Antibody mutants against a bacterial TusA family sulfurtransferase

Target, a sulfurtransferase TusA family protein: MLDGSGLPLTCANLTPLMKERIRELQSGQVLEVLADDPAAREGVPAWSRLTGNELLATVELDADRTRFYLRKK

Starting antibody Fv, with heavy (H:) and light (L:) chains each numbered sequentially and target residues left unprefixed: VH: QVQLVESGGGLVQPGGSLRLSCAASGLTFSDYHMNWVRQAPGKGLEWVSVIFTDGDTLYADSVKGRFTISRHNSKNTLYLEMNSLRPEDTAVYYCARESPDTIHTLDVWGQGTTVTVSS VL: DIQLTQSPSSLSASVGDRVTITCQASQDIRDLLNWYQQKPGKAPKLLIYDATTLQTGVPSRFSASGSGTDFTFTISSLQPEDIATYYCQHPSPTNPNLITFGGGTKVEIK

Modelled complex:
């Protein structure tokens, strides 16, 4: 799980963390990402499309916080 | 061996309250998202609520505002506080652990505890 | 909202028969579908996750296939201990539900 809570989350901040953590996984394994900046709701899907890592689910917890589930290609 | 054991079920009148507990053993409880799922007599399974490892919660629309899920990690215990109970809340209530291998997949279940809401 | 429709709602078969159950999703859910077994008076048990992957300890007579909207669960040779209701389940974030179950298929022995 990647917990991005309390970080100033732009695409520039969250993307390097996701890239680092997903390298540690095997194909088909799932990365869970918690973000507390609503900008991630645009940035994480964009990262998924660019990298080919599949965005399986987006769970909106409240106005600001979101859990993303990404499967390593 | 991982075990989940529910308790606290019983008979309650409409509008009443009840608190369910789920005791977990054989696992590092704080590492797992935990769920309640219910089953009305003769009916299928219905998801009720989840509490995540960091304490975030989500609820089915049918129970929002009436039910509160919580956890006490040092006691290895999951709770469901049920208020403003209705006859349609009558069910067997299961606690269930999410698998770490995929998303929102329930790989360990308790035996269930029965809640009956009747006037 | 995603709905799961299981077919049939019930069936009877003989020991040794091949049993097939279907689950249809109201929209494309990729491979995000799980199968559970609930024996009479017992809690559900996970059998298959992510459409095709057998949970550890589950007998090899159980299998499943499908992706997108159409999913199939198969018992290659029905045994007496397989009397149960089988549920499909989609684990997706939806409003109002994070987790959706199908209506179930009751399997009995003739």
């Amino acid at each position: 799980m990647l917990d991005g809570s309390g970080l100033p989350l732009t695409c520039a901040n969250l993307t390097p963390l996701m890239k680092e953590r997903i390298r540690e996984l095997q194909s088909g394994q799932v990365l869970e990402v918690l973000a507390d900046d609503p900008a991630a709701r645009e940035g994480v899907p964009a990262w998924s499309r660019l990298t080919g890592n599949e965005l399986l689910a987006t769970v909106e917890l409240d106005a600001d916080r979101t859990r993303f589930y990404l499967r390593k290609k | 061996q991982v075990q989940l054991v529910e308790s606290g079920g019983g008979l309650v009148q409409p509008g009443g309250s009840l608190r369910l507990s789920c005791a977990a053993s054989g696992l590092t409880f704080s590492d797992y998202h935990m769920n309640w799922v219910r089953q009305a007599p003769g009916k299928g399974l219905e998801w009720v609520s989840v509490i995540f490892t960091d304490g975030d919660t989500l609820y089915a629309d049918s129970v929002k505002g009436r039910f509160t899920i919580s956890r006490h990690n040092s006691k290895n215990t999951l709770y469901l506080e049920m208020n403003s109970l209705r006859p349609e809340d009558t069910a067997v209530y299961y606690c269930a652990r999410e698998s770490p291998d995929t998303i929102h997949t329930l790989d360990v279940w308790g035996q269930g505890t029965t809640v009956t809401v009747s006037s | 909202d995603i709905q799961l429709t299981q077919s049939p709602s019930s069936l009877s078969a003989s020991v040794g028969d091949r049993v097939t159950i279907t689950c249809q999703a109201s929209q494309d859910i990729r491979d995000l579908l799980n199968w559970y077994q609930q024996k009479p008076g017992k809690a559900p048990k996970l059998l298959i996750y992510d459409a095709t992957t057998l949970q550890t300890g589950v007998p090899s007579r159980f299998s499943a296939s499908g992706s997108g909207t159409d999913f199939t669960f198969t018992i290659s040779s029905l045994q007496p201990e397989d009397i149960a209701t089988y549920y499909c389940q989609h684990p997706s974030p939806t409003n109002p539900n994070l987790i959706t179950f199908g209506g179930g298929t009751k399997v009995e022995i003739k």

All structures and binding outcomes here are computed, not measured.

Does the L:L98D mutant retain, exceed or fall short of the starting design's binding?

Result: It is predicted to exceed it by far, and is carried forward. In CDR-L3, L:Leu98 packs against Val59, whereas aspartate makes no lasting contact. Elsewhere, H:Asp101 gains packing on Leu25 and Gln29 and a backbone hydrogen bond with Val30, while H:Phe52 and H:Asp56 leave Leu61 and H:His104 loses its packing on Tyr69. The benefit may come from a shifted pose.

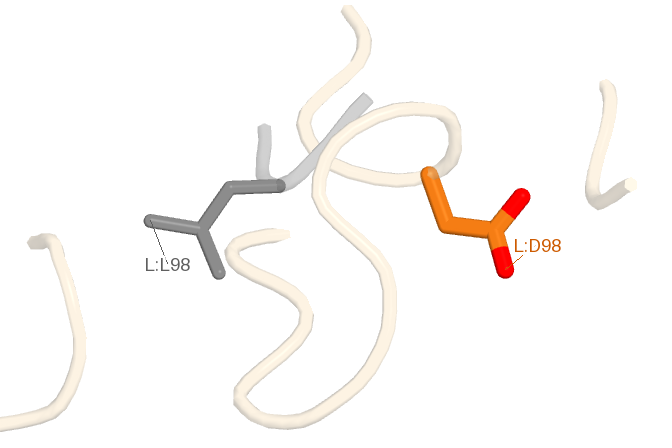
L:L98D, with the old binder overlaid on the new pose and no target residue close enough to draw; close-ups show old side chains gray, new ones orange and target residues blue. Dashes in these pictures mark polar contacts in a single prediction; the text goes by what most predictions agree on, which may be fewer bonds.

With H:F52D, H:D56K, H:I103V and L:D31T, would the antibody lose grip?

Result: Yes, its predicted grip loosens greatly, and no reliable pose emerges. The mutations remove salt bridges from H:Asp56 to Arg65 and Arg67 and from L:Asp31 to Arg71, take away the ring lying against Arg67, and shorten the hydrophobic side chain at H:103. Lysine beside two arginines is plausibly repelled, but no single cause is isolated.

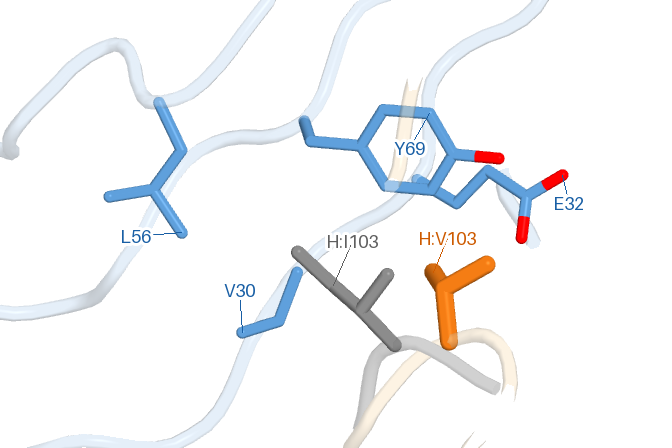
H:I103V overlaid on the earlier pose, with Val30, Glu32, Leu56 and Tyr69.

Suppose H:I103T were introduced alone. What would happen?

Result: Binding would probably weaken sharply, again with no dependable pose. H:Ile103 in CDR-H3 rests on Val30, Leu56 and Tyr69. This largely nonpolar strand surface seems poorly served by a smaller side chain bearing a hydroxyl.

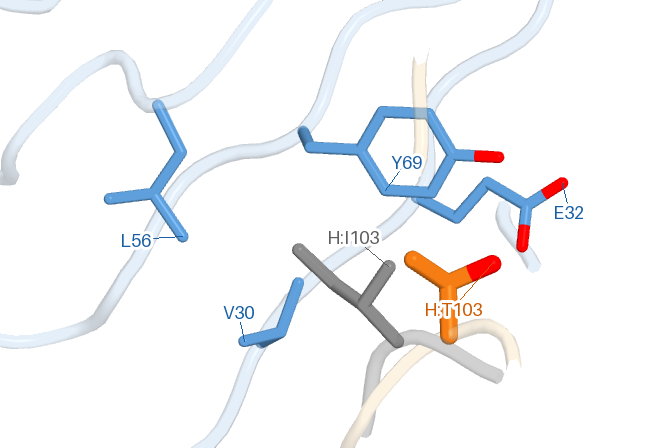
H:I103T overlaid on the earlier pose, with Val30, Glu32, Leu56 and Tyr69.

Do H:D101N, H:I103L, H:H104F and L:N95T leave the target bound more firmly than the best design so far does?

Result: Yes, more firmly in the prediction, and all four are kept. H:Asn101 holds Gln29 and the Val30 backbone but leaves Leu25. H:Leu103 covers Leu56 and Tyr69, without Val30. H:Phe104 packs on Tyr69, which histidine only grazed, and L:95 stays out of steady contact. H:Leu58 also reaches Val59, L:Leu32 reaches Leu56, and L:Arg30 hydrogen-bonds to the Leu55 backbone. Broader nonpolar packing may explain the shared gain.

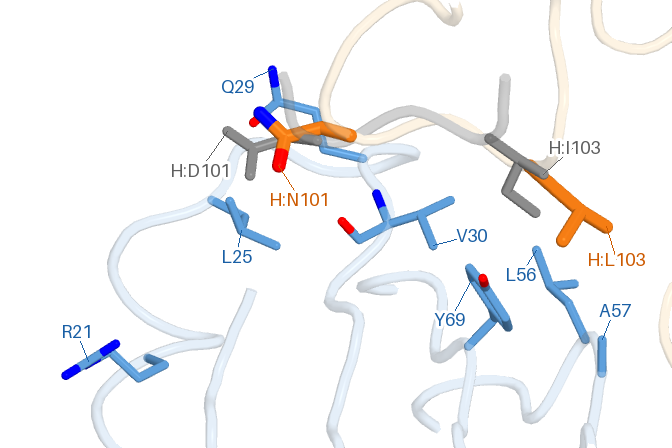
H:D101N and H:I103L, with Leu25, Gln29, Val30, Leu56 and Tyr69.

What is the net effect of H:F52I, H:D54R, L:L32M and L:T94V?

Result: A large predicted loss, with no credible pose. Beforehand, H:Phe52 packs on Arg67, H:Asp54 touches Met1 and pairs with Arg67, L:Leu32 meets Leu56, and L:Thr94 skims Ala57 to Val59. Turning a salt bridge into two facing arginines is a likely culprit, though the other mutations may contribute.

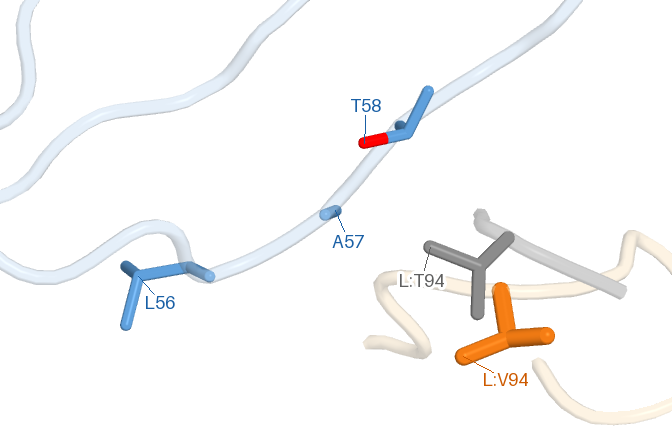
L:T94V overlaid on the earlier pose, with Leu56, Ala57 and Thr58.

Does the mutant with H:F104K and L:D31T retain, exceed or fall short of the best design so far?

Result: It is predicted to fall short. Ring packing on Tyr69 and the salt bridge to Arg71 each become a hydrogen bond, and H:Leu58 leaves Val59. These polar contacts seem poor substitutes.

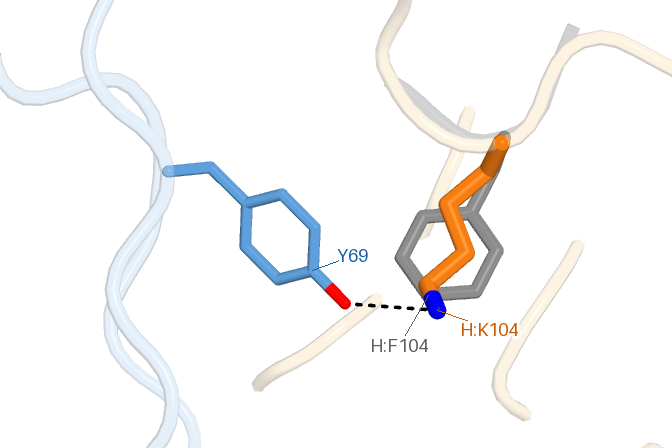
H:F104K beside Tyr69.

Would H:N101I with H:F104H cost the antibody its grip?

Result: Yes, the modelled grip loosens a great deal. Both CDR-H3 positions keep their partners, Gln29 and Val30 for H:101 and Tyr69 for H:104, so local contacts do not explain it. H:Leu58 and L:Pro93 both lose Val59, suggesting that the antibody sits differently.

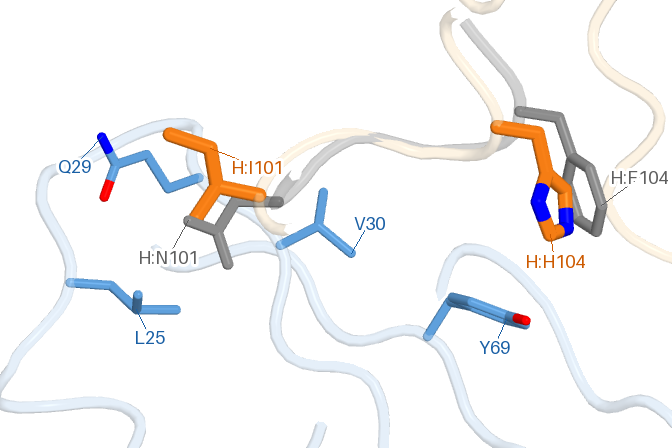
H:N101I and H:F104H, with Leu25, Gln29, Val30 and Tyr69.

Suppose H:N101G, H:L103I, L:P93V and L:T95N were introduced. How would binding respond?

Result: It would probably weaken. Glycine keeps the Val30 backbone bond but has no side chain for Gln29. L:Pro93 packs on Ala57 and Val59, while valine merely brushes Ala57. H:103 keeps its partners and L:95 still has none, so lost packing at the other two sites is the likelier cause.

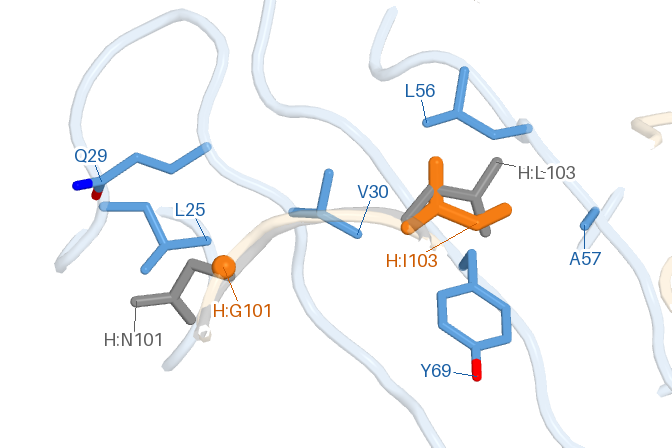
H:L103I and H:N101G, with Gln29, Val30, Leu56 and Tyr69.

Is the target held more firmly with H:F52W and L:R30G?

Result: Yes, firmer binding is predicted, and both are carried forward. In CDR-H2, tryptophan keeps phenylalanine's contact with Arg67, adds Leu61, and hydrogen-bonds to Tyr69, as its larger ring and NH group allow. In CDR-L1, glycine gives up arginine's salt bridge to Glu54, its packing on Glu54 and Leu56, and its bonds to the Leu55 and Leu56 backbone. Tryptophan looks like the source of the gain, but neither mutation is tested alone.

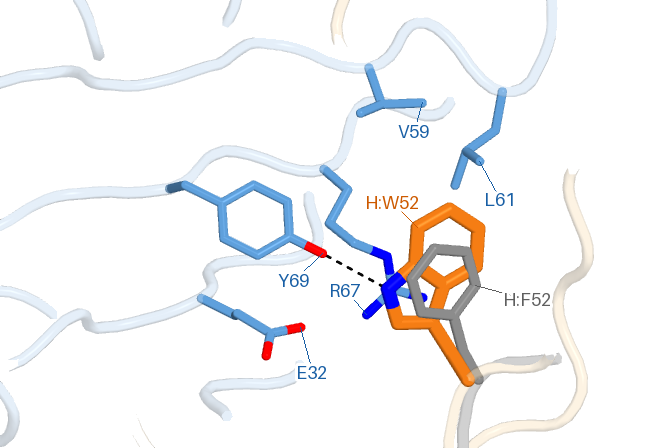
H:F52W, with Glu32, Val59, Leu61, Arg67 and Tyr69.

What net effect does H:L103I have by itself?

Result: Essentially none is predicted, and leucine stays. Isoleucine still covers Leu56 and Tyr69, although the Ala57 contact and L:Thr94's bond to the Thr58 backbone disappear. Either hydrophobic isomer appears to suit this patch.

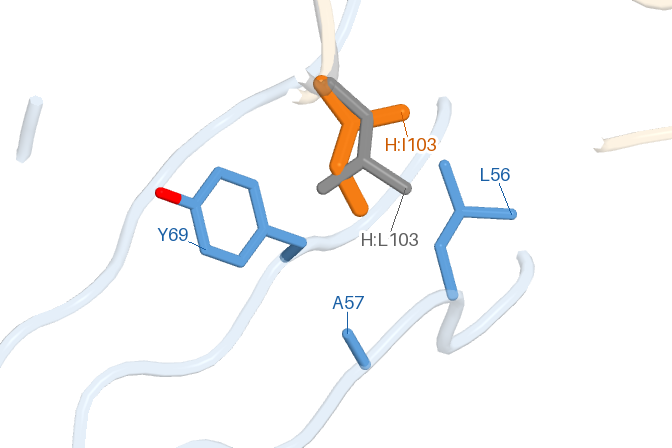
H:L103I, with Leu56, Ala57 and Tyr69.

Does the mutant with H:D56Y and L:P93Y retain, exceed or fall short of the best design so far?

Result: It is predicted to fall far short. H:Tyr56 packs on Leu34, Leu61 and Arg65 and hydrogen-bonds to Arg65, but aspartate's two salt bridges are gone. L:Tyr93 keeps Val59 and Tyr69 while losing Ala57. H:Asn101 and L:Thr94 each lose a bond to the target backbone. Added bulk apparently cannot replace these polar contacts.

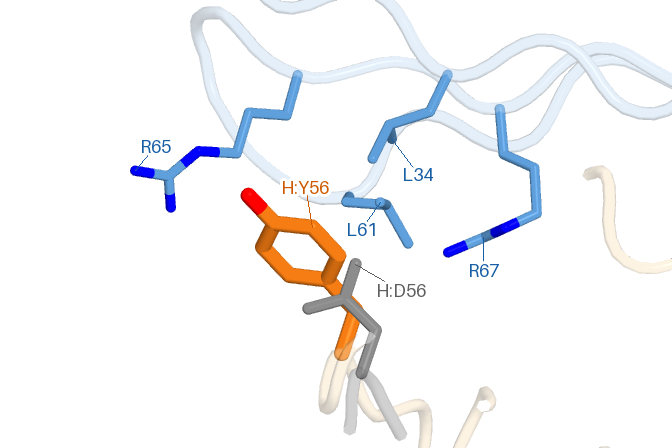
H:D56Y, with Leu34, Leu61, Arg65 and Arg67.

If L:D31K and L:S92L were made, would the grip loosen?

Result: Yes, greatly, according to the model. Lysine loses the Arg71 salt bridge and may be repelled, while leucine lacks even serine's faint contact with Leu56 and Ala57. H:Trp52 gains a hydrogen bond to Glu32, but L:Pro93 leaves Tyr69, and H:Asn101 and L:Thr94 again each lose a bond.

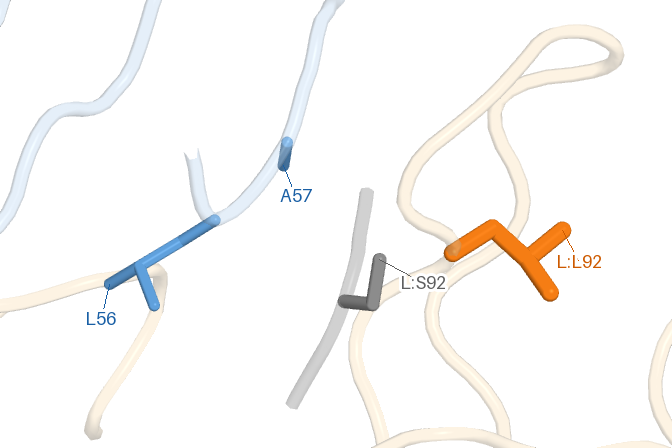
L:S92L, with Leu56 and Ala57.

Suppose H:L103D were introduced. What would follow?

Result: Binding would probably weaken severely, and no trustworthy pose is found. Leucine lies on Leu56, Ala57 and Tyr69, where burying a charge should be costly. Together with the threonine mutant, this points to a need for a hydrophobic side chain.

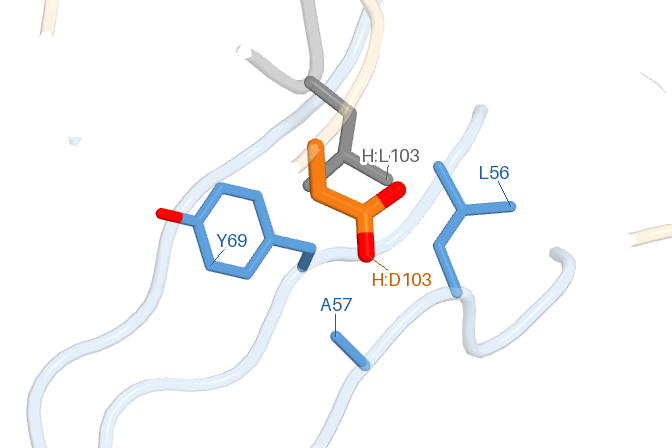
H:L103D, with Leu56, Ala57 and Tyr69.

Does H:F104Y bind the target more firmly than the best design so far?

Result: No, much less firmly in the prediction. Phenylalanine by now only grazes Tyr69, as does tyrosine, and the sole loss is H:Asp54's packing on Met1. The contacts do not explain why one hydroxyl costs so much.

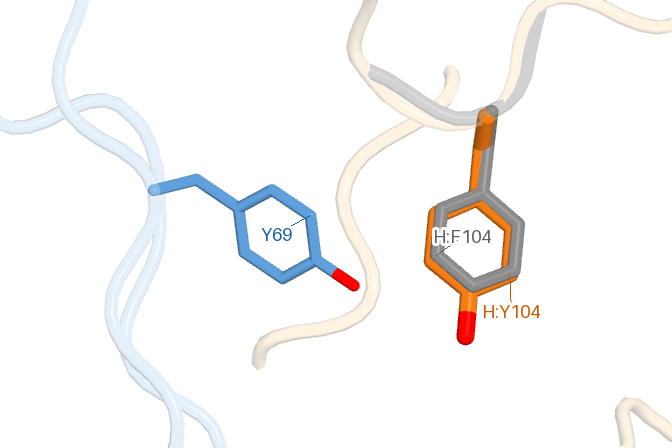
H:F104Y beside Tyr69.

What is the net effect of H:N101T with L:D31Y?

Result: A predicted loss. H:101 leaves Gln29 and Val30, and its backbone bonds to Arg71 instead, joined by H:Thr102. L:Tyr31 trades the salt bridge for hydrogen bonds to Glu54 and Arg71 and packing on Glu54. L:Pro93 loses Tyr69 and L:Thr94 loses Thr58. The new bonds apparently do not make up for the old anchors.

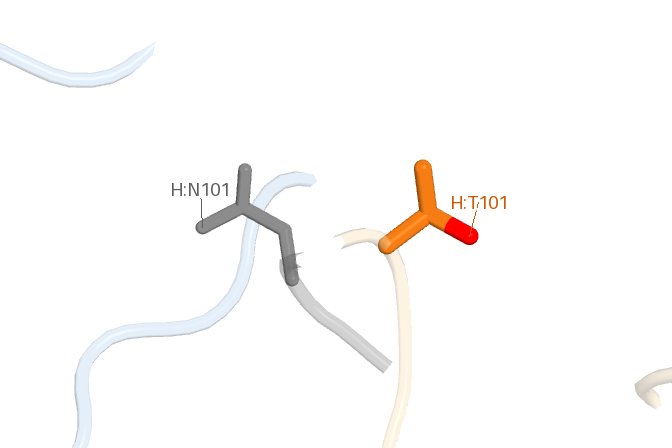
H:N101T, with the old binder overlaid on the new pose and no target residue near enough to draw.

The best design overall carries H:F52W, H:D101N, H:I103L, H:H104F, L:R30G, L:N95T and L:L98D. It has a confidently modelled interface and is predicted to bind far better than the start.

Final sequence: VH: QVQLVESGGGLVQPGGSLRLSCAASGLTFSDYHMNWVRQAPGKGLEWVSVIWTDGDTLYADSVKGRFTISRHNSKNTLYLEMNSLRPEDTAVYYCARESPNTLFTLDVWGQGTTVTVSS VL: DIQLTQSPSSLSASVGDRVTITCQASQDIGDLLNWYQQKPGKAPKLLIYDATTLQTGVPSRFSASGSGTDFTFTISSLQPEDIATYYCQHPSPTTPNDITFGGGTKVEIK

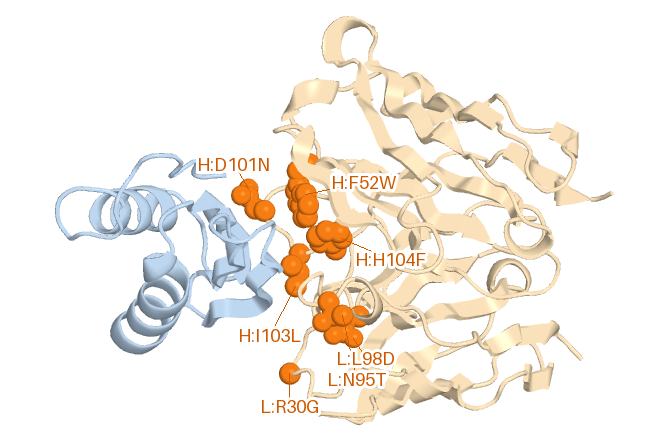
The final complex, with the target pale blue, the binder pale orange and side chains that differ from the start as orange spheres.

What does this target want from a binder?

The predictions favor acids facing its arginines: H:Asp54 at Arg67, H:Asp56 at Arg65 and Arg67, and L:Asp31 and L:Asp50 at Arg71. They favor hydrophobic cover over Leu56, Ala57, Val59 and Tyr69, supplied by leucine or isoleucine at H:103 together with L:Leu32 and L:Pro93. The best design adds a large aromatic, H:Trp52, against Leu61, Arg67 and Tyr69, and hydrogen bonds from H:His33 to Glu32, H:Asn101 to the Val30 backbone and L:Thr94 to the Thr58 backbone. Phenylalanine at H:104 and aspartate at L:98 are favored despite little or no direct contact.

The predictions argue against threonine or aspartate at H:103, tyrosine at H:104 and a return to leucine at L:98. Replacing the arginine-facing aspartates, whether with positive or neutral residues, also looks unwise, though that evidence comes only from combined mutations.